# Shaping a Minibinder Against a Bacterial FAS1 Domain

The starting design is a 64-residue minibinder that rests two helices against a mostly helical surface of its target, a bacterial FAS1 domain-containing protein.

Target sequence: MKNLILTSALLLSGSAFAGGGSMVPSGNTIASIVANDPNFSTLLAAVQAAGLVDTLNSAGPFTVFAPTNAAFAKIPEADLNALLNDPAQLKALLLYHVVPGRVTAAQVTKLTSAKTVNGANINVSTSGGMVMINDATVTKADVRASNGVIHVIDTVLMP

Starting binder sequence: SSKKKIFRFHMKLFLKQGEKIKKAAEKIKKSKDEKERAKLEKELKKLLETYEFMEKQLENFANQ

This is the structural model for those sequences.
């Protein structure tokens, strides 16, 4: 089993195709940025459990509102446990954080709502000079990825 | 504490991934159709890859 995983990782790197040339994918995908920042370790774990890593590595483009570990920590433990026991709800929650297209902070501020990959809408507003998505504050905007953009939020979005 | 709550959440996700692997392995053992078995083995491979990533994340989280 572990040998099959190493073979898959080698194929994903694209080095087997290169021969003499470089076929390494350029840029950082949303999934890669989330995986490499410890502040998103909880988001990554949830994305992996929901089977959404391949989706977030796909061509997109996507806009992801990425909650930090501190954002997840605001969720009551009973609600976290409910997500654990309902994989469809966990997946739907995570897809509620994804908007099709590359929507920069400048573009976000011109919106009052956006439709997510979940199919439900998020609400966009401004409070105290800060961009709000529903009740969440965007604390860091316009983190560029090869397949989209990440906006860091301080609260998990709930439909 | 908030750190302990989040660590428990990670651990529970990891344990549930283990349950998925067990169920997939049982389905493979019961499968008599070669096409169905190949599909199930492909899915099991993905579940094992995710399991290893979750194990590493759990180790990294515990060290923070």

Binder helix 1 makes most of the contacts. Its K5, I6 and R8 sit by target F72, A73 and E77, while its F9, H10 and L13 lie between target S41, T42 and A45 on one side and L80 and L84 on the other. From helix 2, binder T50 and Q57 reach target Q48 and S41, respectively.

All structures here, and the outcomes judged from their interfaces, are computed rather than measured. Each round applies its mutations to the best design so far.

## The face of helix 1

Problem 1. Binder H10 lies against target S41 and T42 and hydrogen-bonds to T42, while binder K45 has no lasting contact. What do H10Q and K45R do?

Solution. They are predicted to improve binding greatly, and both are kept. Q10 hydrogen-bonds to both S41 and T42, and the binder shifts so that its L13 also meets target A46 and A49. Glutamine's amide can donate and accept hydrogen bonds, which probably suits the two hydroxyls, although neither mutation is tested alone.

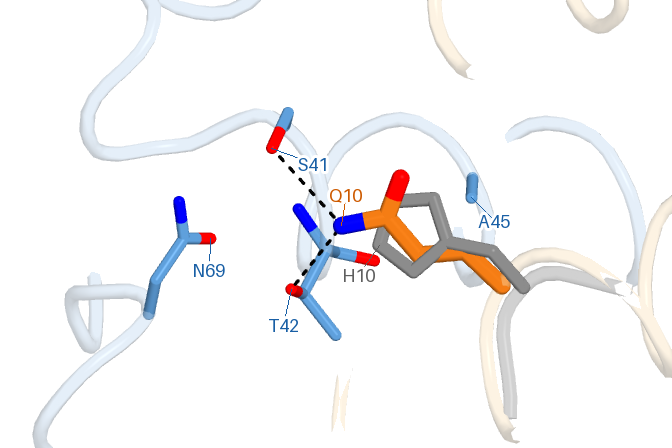
H10Q, with the old side chain in gray, the new one in orange, and target S41, T42, A45 and N69 in blue. In every panel, a dashed line is a polar contact in that particular model; the description keeps to bonds found in a majority of the models.

Problem 2. Binder K5 hydrogen-bonds to the backbone of target A73 and I75 and rests against A73, E77 and L80. Binder Q10 bonds to target S41 and T42. How do K5E and Q10L fare?

Solution. The modelled interaction gets much weaker, and both are dropped. No reliable placement emerges. Glutamate may be repelled by target E77, and neither new side chain can donate the original hydrogen bonds.

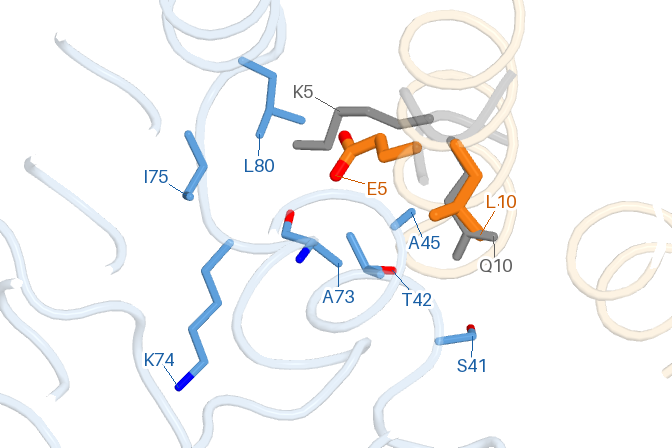
K5E and Q10L beside target S41, T42, A73, I75 and L80.

Problem 3. Binder L13 nestles among target A45, A46, A49 and L84, and binder Q64 grazes target P38. What follows from L13K and Q64E?

Solution. The variant is predicted to bind far more weakly and is discarded. Its position on the target is uncertain. A charged lysine in a nonpolar patch is the likelier cause, though Q64E may contribute.

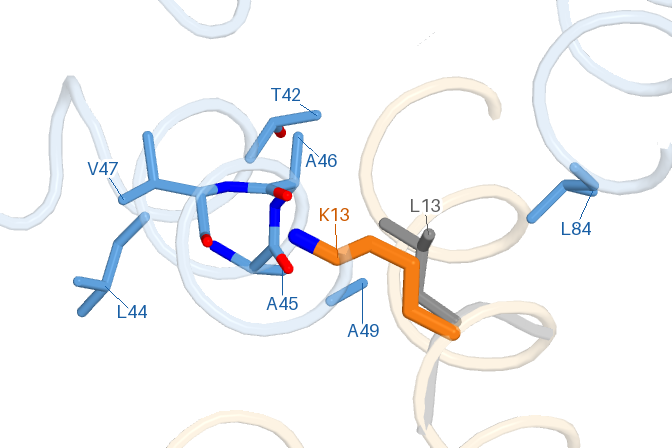
L13K among target A45, A46, A49 and L84.

## The middle of helix 2

Problem 4. Binder F53 rests on target A35 and L44. What is the effect of F53L?

Solution. It outperforms the best design so far in silico and is carried forward. The binder repositions, leaving L53 just brushing target M23 and Q48. These light contacts do not explain the gain, but a smaller side chain may let the helices settle better.

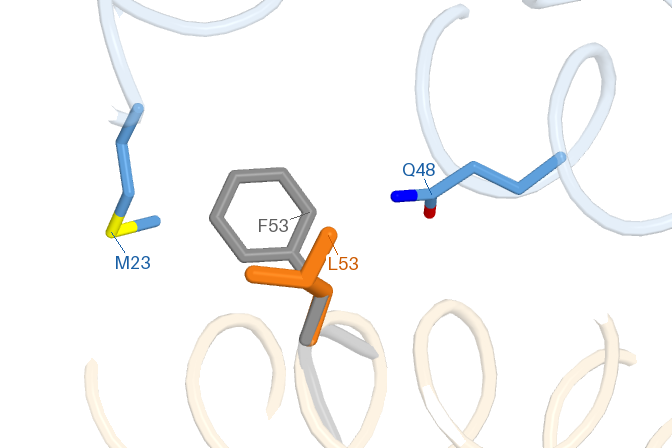
F53L near target M23 and Q48.

## Helix 1 and its flanks

Problem 5. Binder K5 bonds to the backbone of target A73 and I75, binder I6 contacts target T42, F72 and A73, and binder Q10 bonds to target S41 and T42. Binder E52 skims target F17. What do K5L, I6Q, Q10E and E52R do together?

Solution. They are predicted to impair binding severely, and none is kept. The binder finds no dependable pose. Lost hydrogen bond donors at positions 5 and 10, or a polar group against target F72, could be responsible.

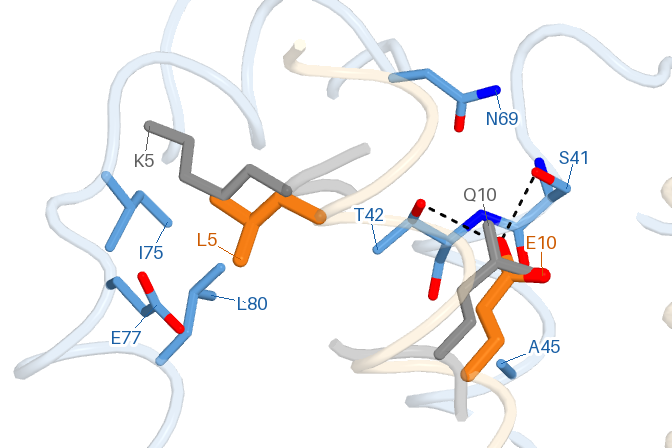
Q10E and K5L with target S41, T42, I75, E77 and L80.

Problem 6. Binder R8 forms a salt bridge with target E77, and binder Q10 bonds to target S41 and T42. Binder Q17 grazes target Q48 and A49, while binder E41 has no stable partner. How do R8W, Q10N, Q17F and E41M fare?

Solution. The variant underperforms badly in silico and is set aside. W8 loses the salt bridge, N10 reaches only T42, F17 meets A49, and M41 stays free. In the shifted pose, binder K16 gains target L84, but binder L13 and K20 lose target A49. Asparagine may be too short to span both hydroxyls, though its share of the loss is unknown.

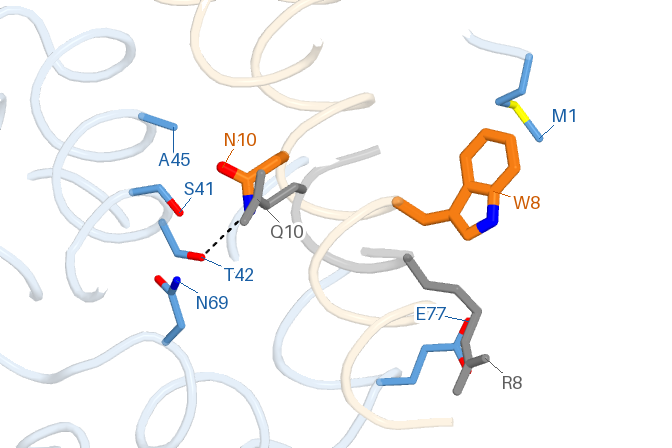
Q10N and R8W with target S41, T42, A45 and E77.

Problem 7. Binder S2 brushes target A73, and binder L13 covers target A45, A46, A49 and L84. What happens with S2Y and L13I?

Solution. The modelled interaction gets weaker, so neither is retained. Y2 lies on target N69, A70 and A73, but I13 keeps only A45 and L84. The binder moves: its M54 gains target A49, its K5 loses packing against target A73 and L80, and its I6 leaves target T42. Isoleucine, branched nearer the backbone, may fit less well, or the tyrosine may displace the helix.

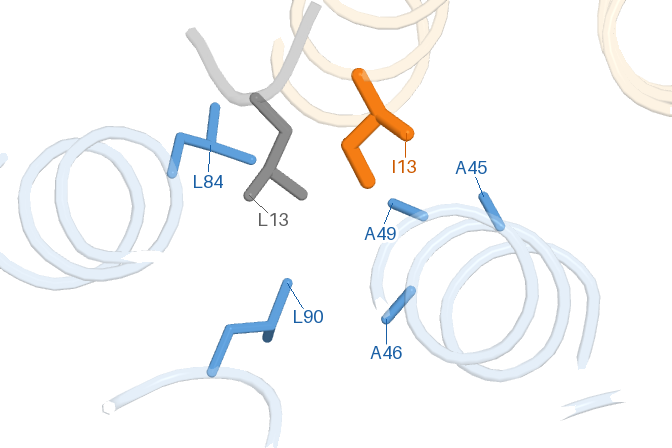
L13I beside target A45, A46, A49 and L84.

Problem 8. Binder K22 makes no persistent contact with the target. What does K22R do?

Solution. The variant is predicted to bind more weakly, and K22 stays. The pose changes, yet R22 also lacks a steady partner, so the contacts offer no explanation.

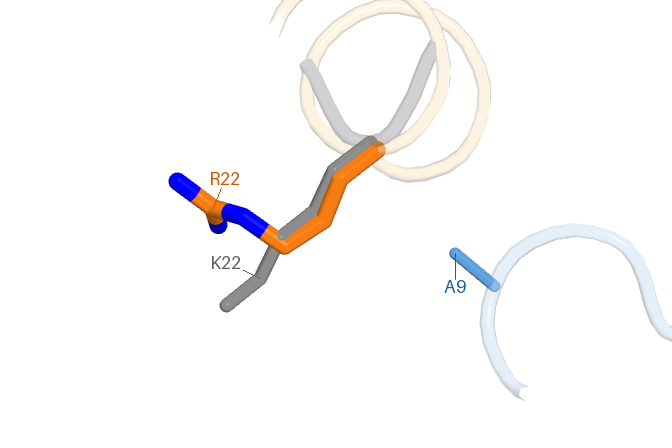
K22R with target A9.

Problem 9. Binder K4 has no lasting contact, and binder I6 touches target T42, F72 and A73. Binder K12 hydrogen-bonds to target N81 and leans on L84, while binder L48 skims target S8, A9 and L12. What comes of K4A, I6L, K12Q and L48K?

Solution. The variant is predicted to bind more tightly, and all four mutations join the best design so far. L6 sits on target N69, F72 and A73, Q12 keeps only target L84, and A4 and K48 have no steady partners. As the binder shifts, its Q10 gains target A45, its K16 gains target L84, and its F9 loses target F72. Leucine at position 6 may seat the helix better, but no single mutation can be credited.

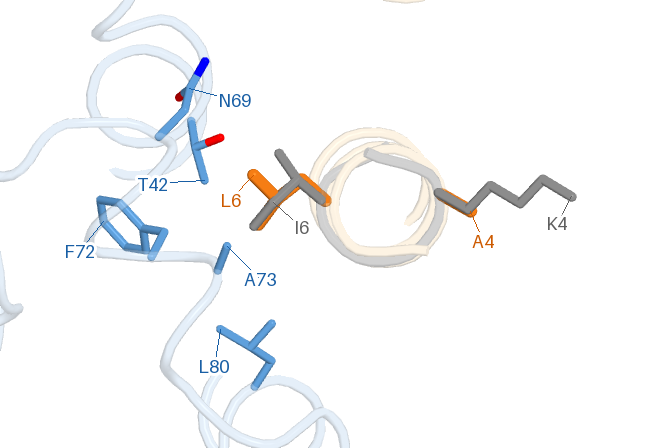
I6L and K4A with target T42, N69, F72 and A73.

Problem 10. Binder R8 pairs with the negative charge of target E77. How does R8N fare?

Solution. Predicted binding is essentially unchanged, and R8 remains. N8 only grazes target E77 and N81. The salt bridge apparently adds little, perhaps because water competes for both charges.

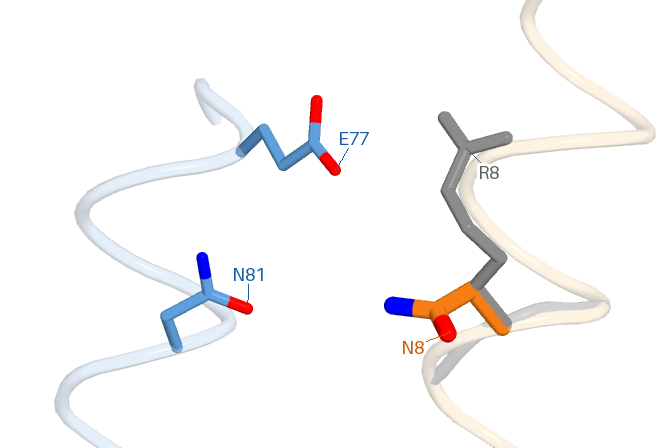
R8N near target E77 and N81.

## Both helices along target S41 to A49

Problem 11. Binder Q12 touches target L84, and binder L13 covers target A45, A46, A49 and L84. Binder L53 meets target M23, while binder Q57 rests on target L44 and hydrogen-bonds to Q48. What do Q12W, L13H, L53M and Q57L do?

Solution. They are predicted to impair binding greatly and are dropped. W12 stays on target L84, H13 keeps only target A49 and L84, M53 meets target M23 and V24, and L57 lies on target S41, L44 and A45. In the altered pose, binder F9 gains target A46, while binder K16 and K20 lose target L84 and A49, respectively. Polar histidine plausibly suits the alanine patch poorly, though the other mutations may matter too.

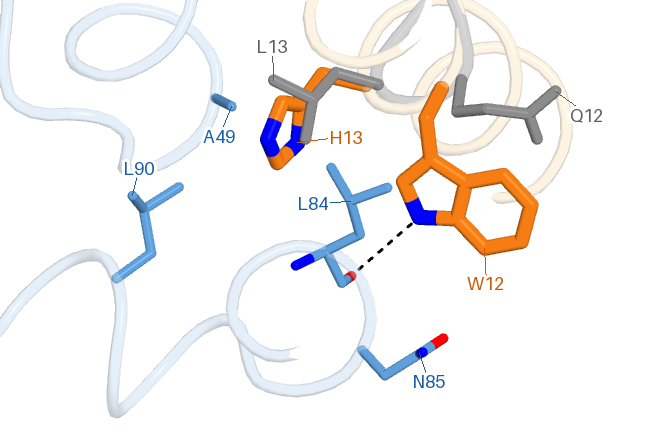
L13H and Q12W beside target A49, L84, N85 and L90.

Problem 12. Binder K20 hydrogen-bonds to the backbone of target A49. What follows from K20L?

Solution. The variant performs about equally in silico, and K20 is left in place. L20 makes no lasting contact, which suggests that this peripheral hydrogen bond is dispensable.

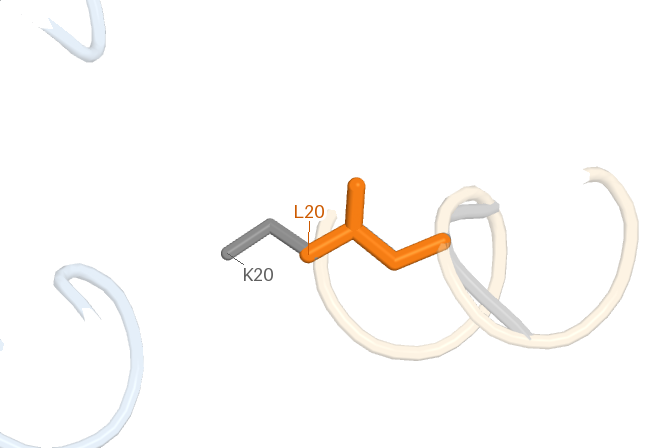
K20L, with no target residue near enough to be drawn.

Problem 13. Binder Q10 bonds to target S41 and T42 and touches A45, and binder Q57 engages target L44 and Q48. What is the effect of Q10N with Q57Y?

Solution. The modelled interaction gets far weaker, and both glutamines stay. N10 holds only T42, while Y57 bonds to the backbone of target A35 and lies on P38, S41 and L44. The binder slides so that its Q17 gains target Q48 and its L53 gains target A35, but its L13 loses target A46 and A49 and its K20 loses A49. The shorter amide, the bulky ring or both may draw L13 off its patch.

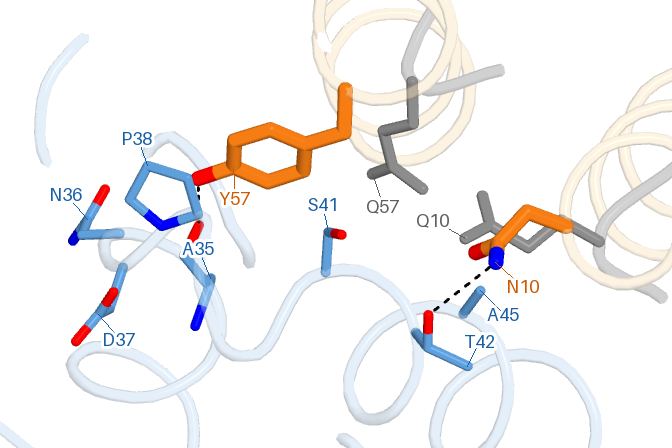
Q57Y and Q10N with target A35, P38, S41 and T42.

Problem 14. Binder M54 leans on target Q48, and binder Q57 contacts target L44 and Q48. How do M54Q and Q57G fare?

Solution. The variant is predicted to bind much more weakly and is discarded. Q54 still touches Q48, but G57 has no steady contact, and in the shifted pose binder L13 loses target A46. Glycine has no side chain to pack and tends to destabilize helices, making it the likelier cause.

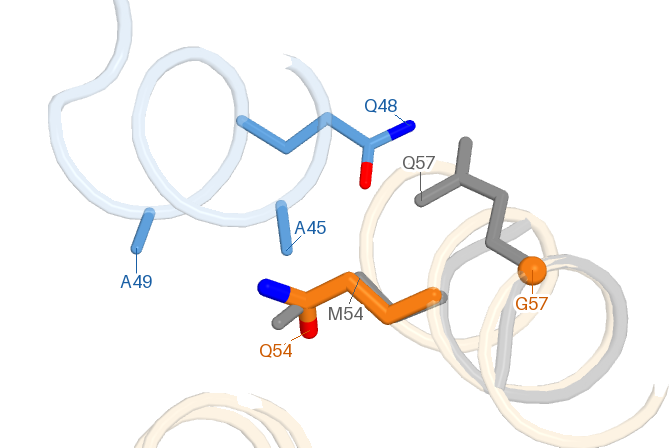
M54Q and Q57G near target A45, Q48 and A49.

Problem 15. Binder Q57 rests on target L44 and hydrogen-bonds to Q48. What does Q57N do?

Solution. The modelled interaction holds about steady, and Q57 is retained. N57 bonds to the backbone of target S41 and contacts S41 and L44, while binder M54 gains target A49 and binder F61 gains target S41. Either amide seems able to touch L44 and find a hydrogen bond nearby.

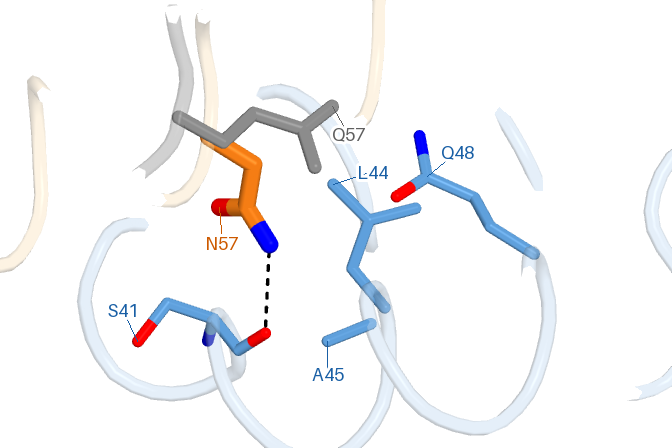
Q57N beside target S41, L44, A45 and Q48.

Problem 16. Binder K46 forms a salt bridge with target D54, and binder M54 lies on target Q48. What happens with K46Y and M54L?

Solution. The pair underperforms by a wide margin in silico and is not kept. Y46 trades the salt bridge for contact with target M23, and L54 meets target A45 and Q48. The binder shifts, its L13 loses target A46, and its Q57 loses the bond to target Q48. Either the missing charge pair or the reshaped packing could account for the result.

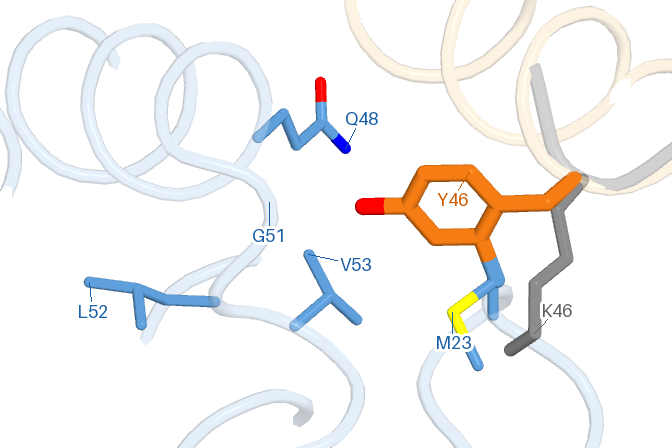
K46Y with target M23, Q48, G51, L52 and V53.

## The whole interface

The best design overall comes from round 9 and carries K4A, I6L, H10Q, K12Q, K45R, L48K and F53L. It is predicted to bind far more tightly than the starting design, and its interface is modelled with confidence.

Final binder sequence: SSKAKLFRFQMQLFLKQGEKIKKAAEKIKKSKDEKERAKLEKELRKLKETYELMEKQLENFANQ

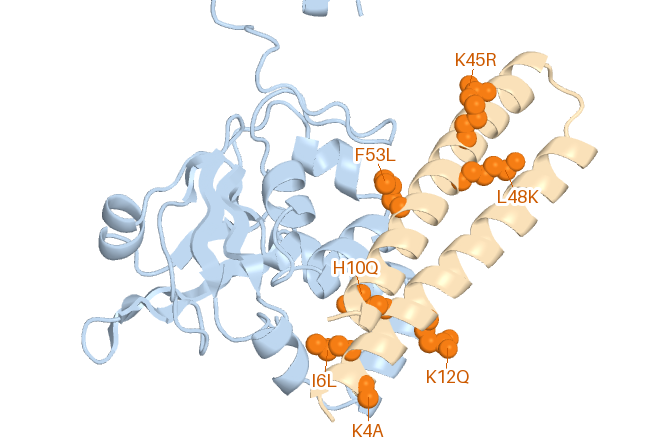
The final complex, with the target in pale blue, the binder in pale orange, and side chains that differ from the start as orange spheres.

The predictions favor a binder whose helix 1 carries the interface through a nonpolar stripe. Leucine at position 6 meets target F72 and A73, phenylalanine at 9 (never varied) meets target T42, L80 and L84, and leucine at 13 covers target A45, A46, A49 and L84. Beside the stripe, they favor glutamine at 10, long enough to bond to both target S41 and T42, and lysine at 5, which donates hydrogen bonds to the target backbone near E77.

On helix 2, they favor leucine over phenylalanine at 53 and accept either glutamine or asparagine at 57. The best design also keeps lysine at 46 opposite target D54 and methionine at 54 against target Q48. Binder R8 and K20 can each give up their polar contact at little predicted cost.

The predictions argue against glutamate or leucine at 5; leucine, glutamate or asparagine at 10; lysine, histidine or isoleucine at 13; and glycine, leucine or tyrosine at 57. Each of these appears only alongside other mutations, so the individual warnings are inferences. A recurring sign of weaker predicted binding is binder L13 losing part of the target's alanine patch, even when the mutations lie elsewhere.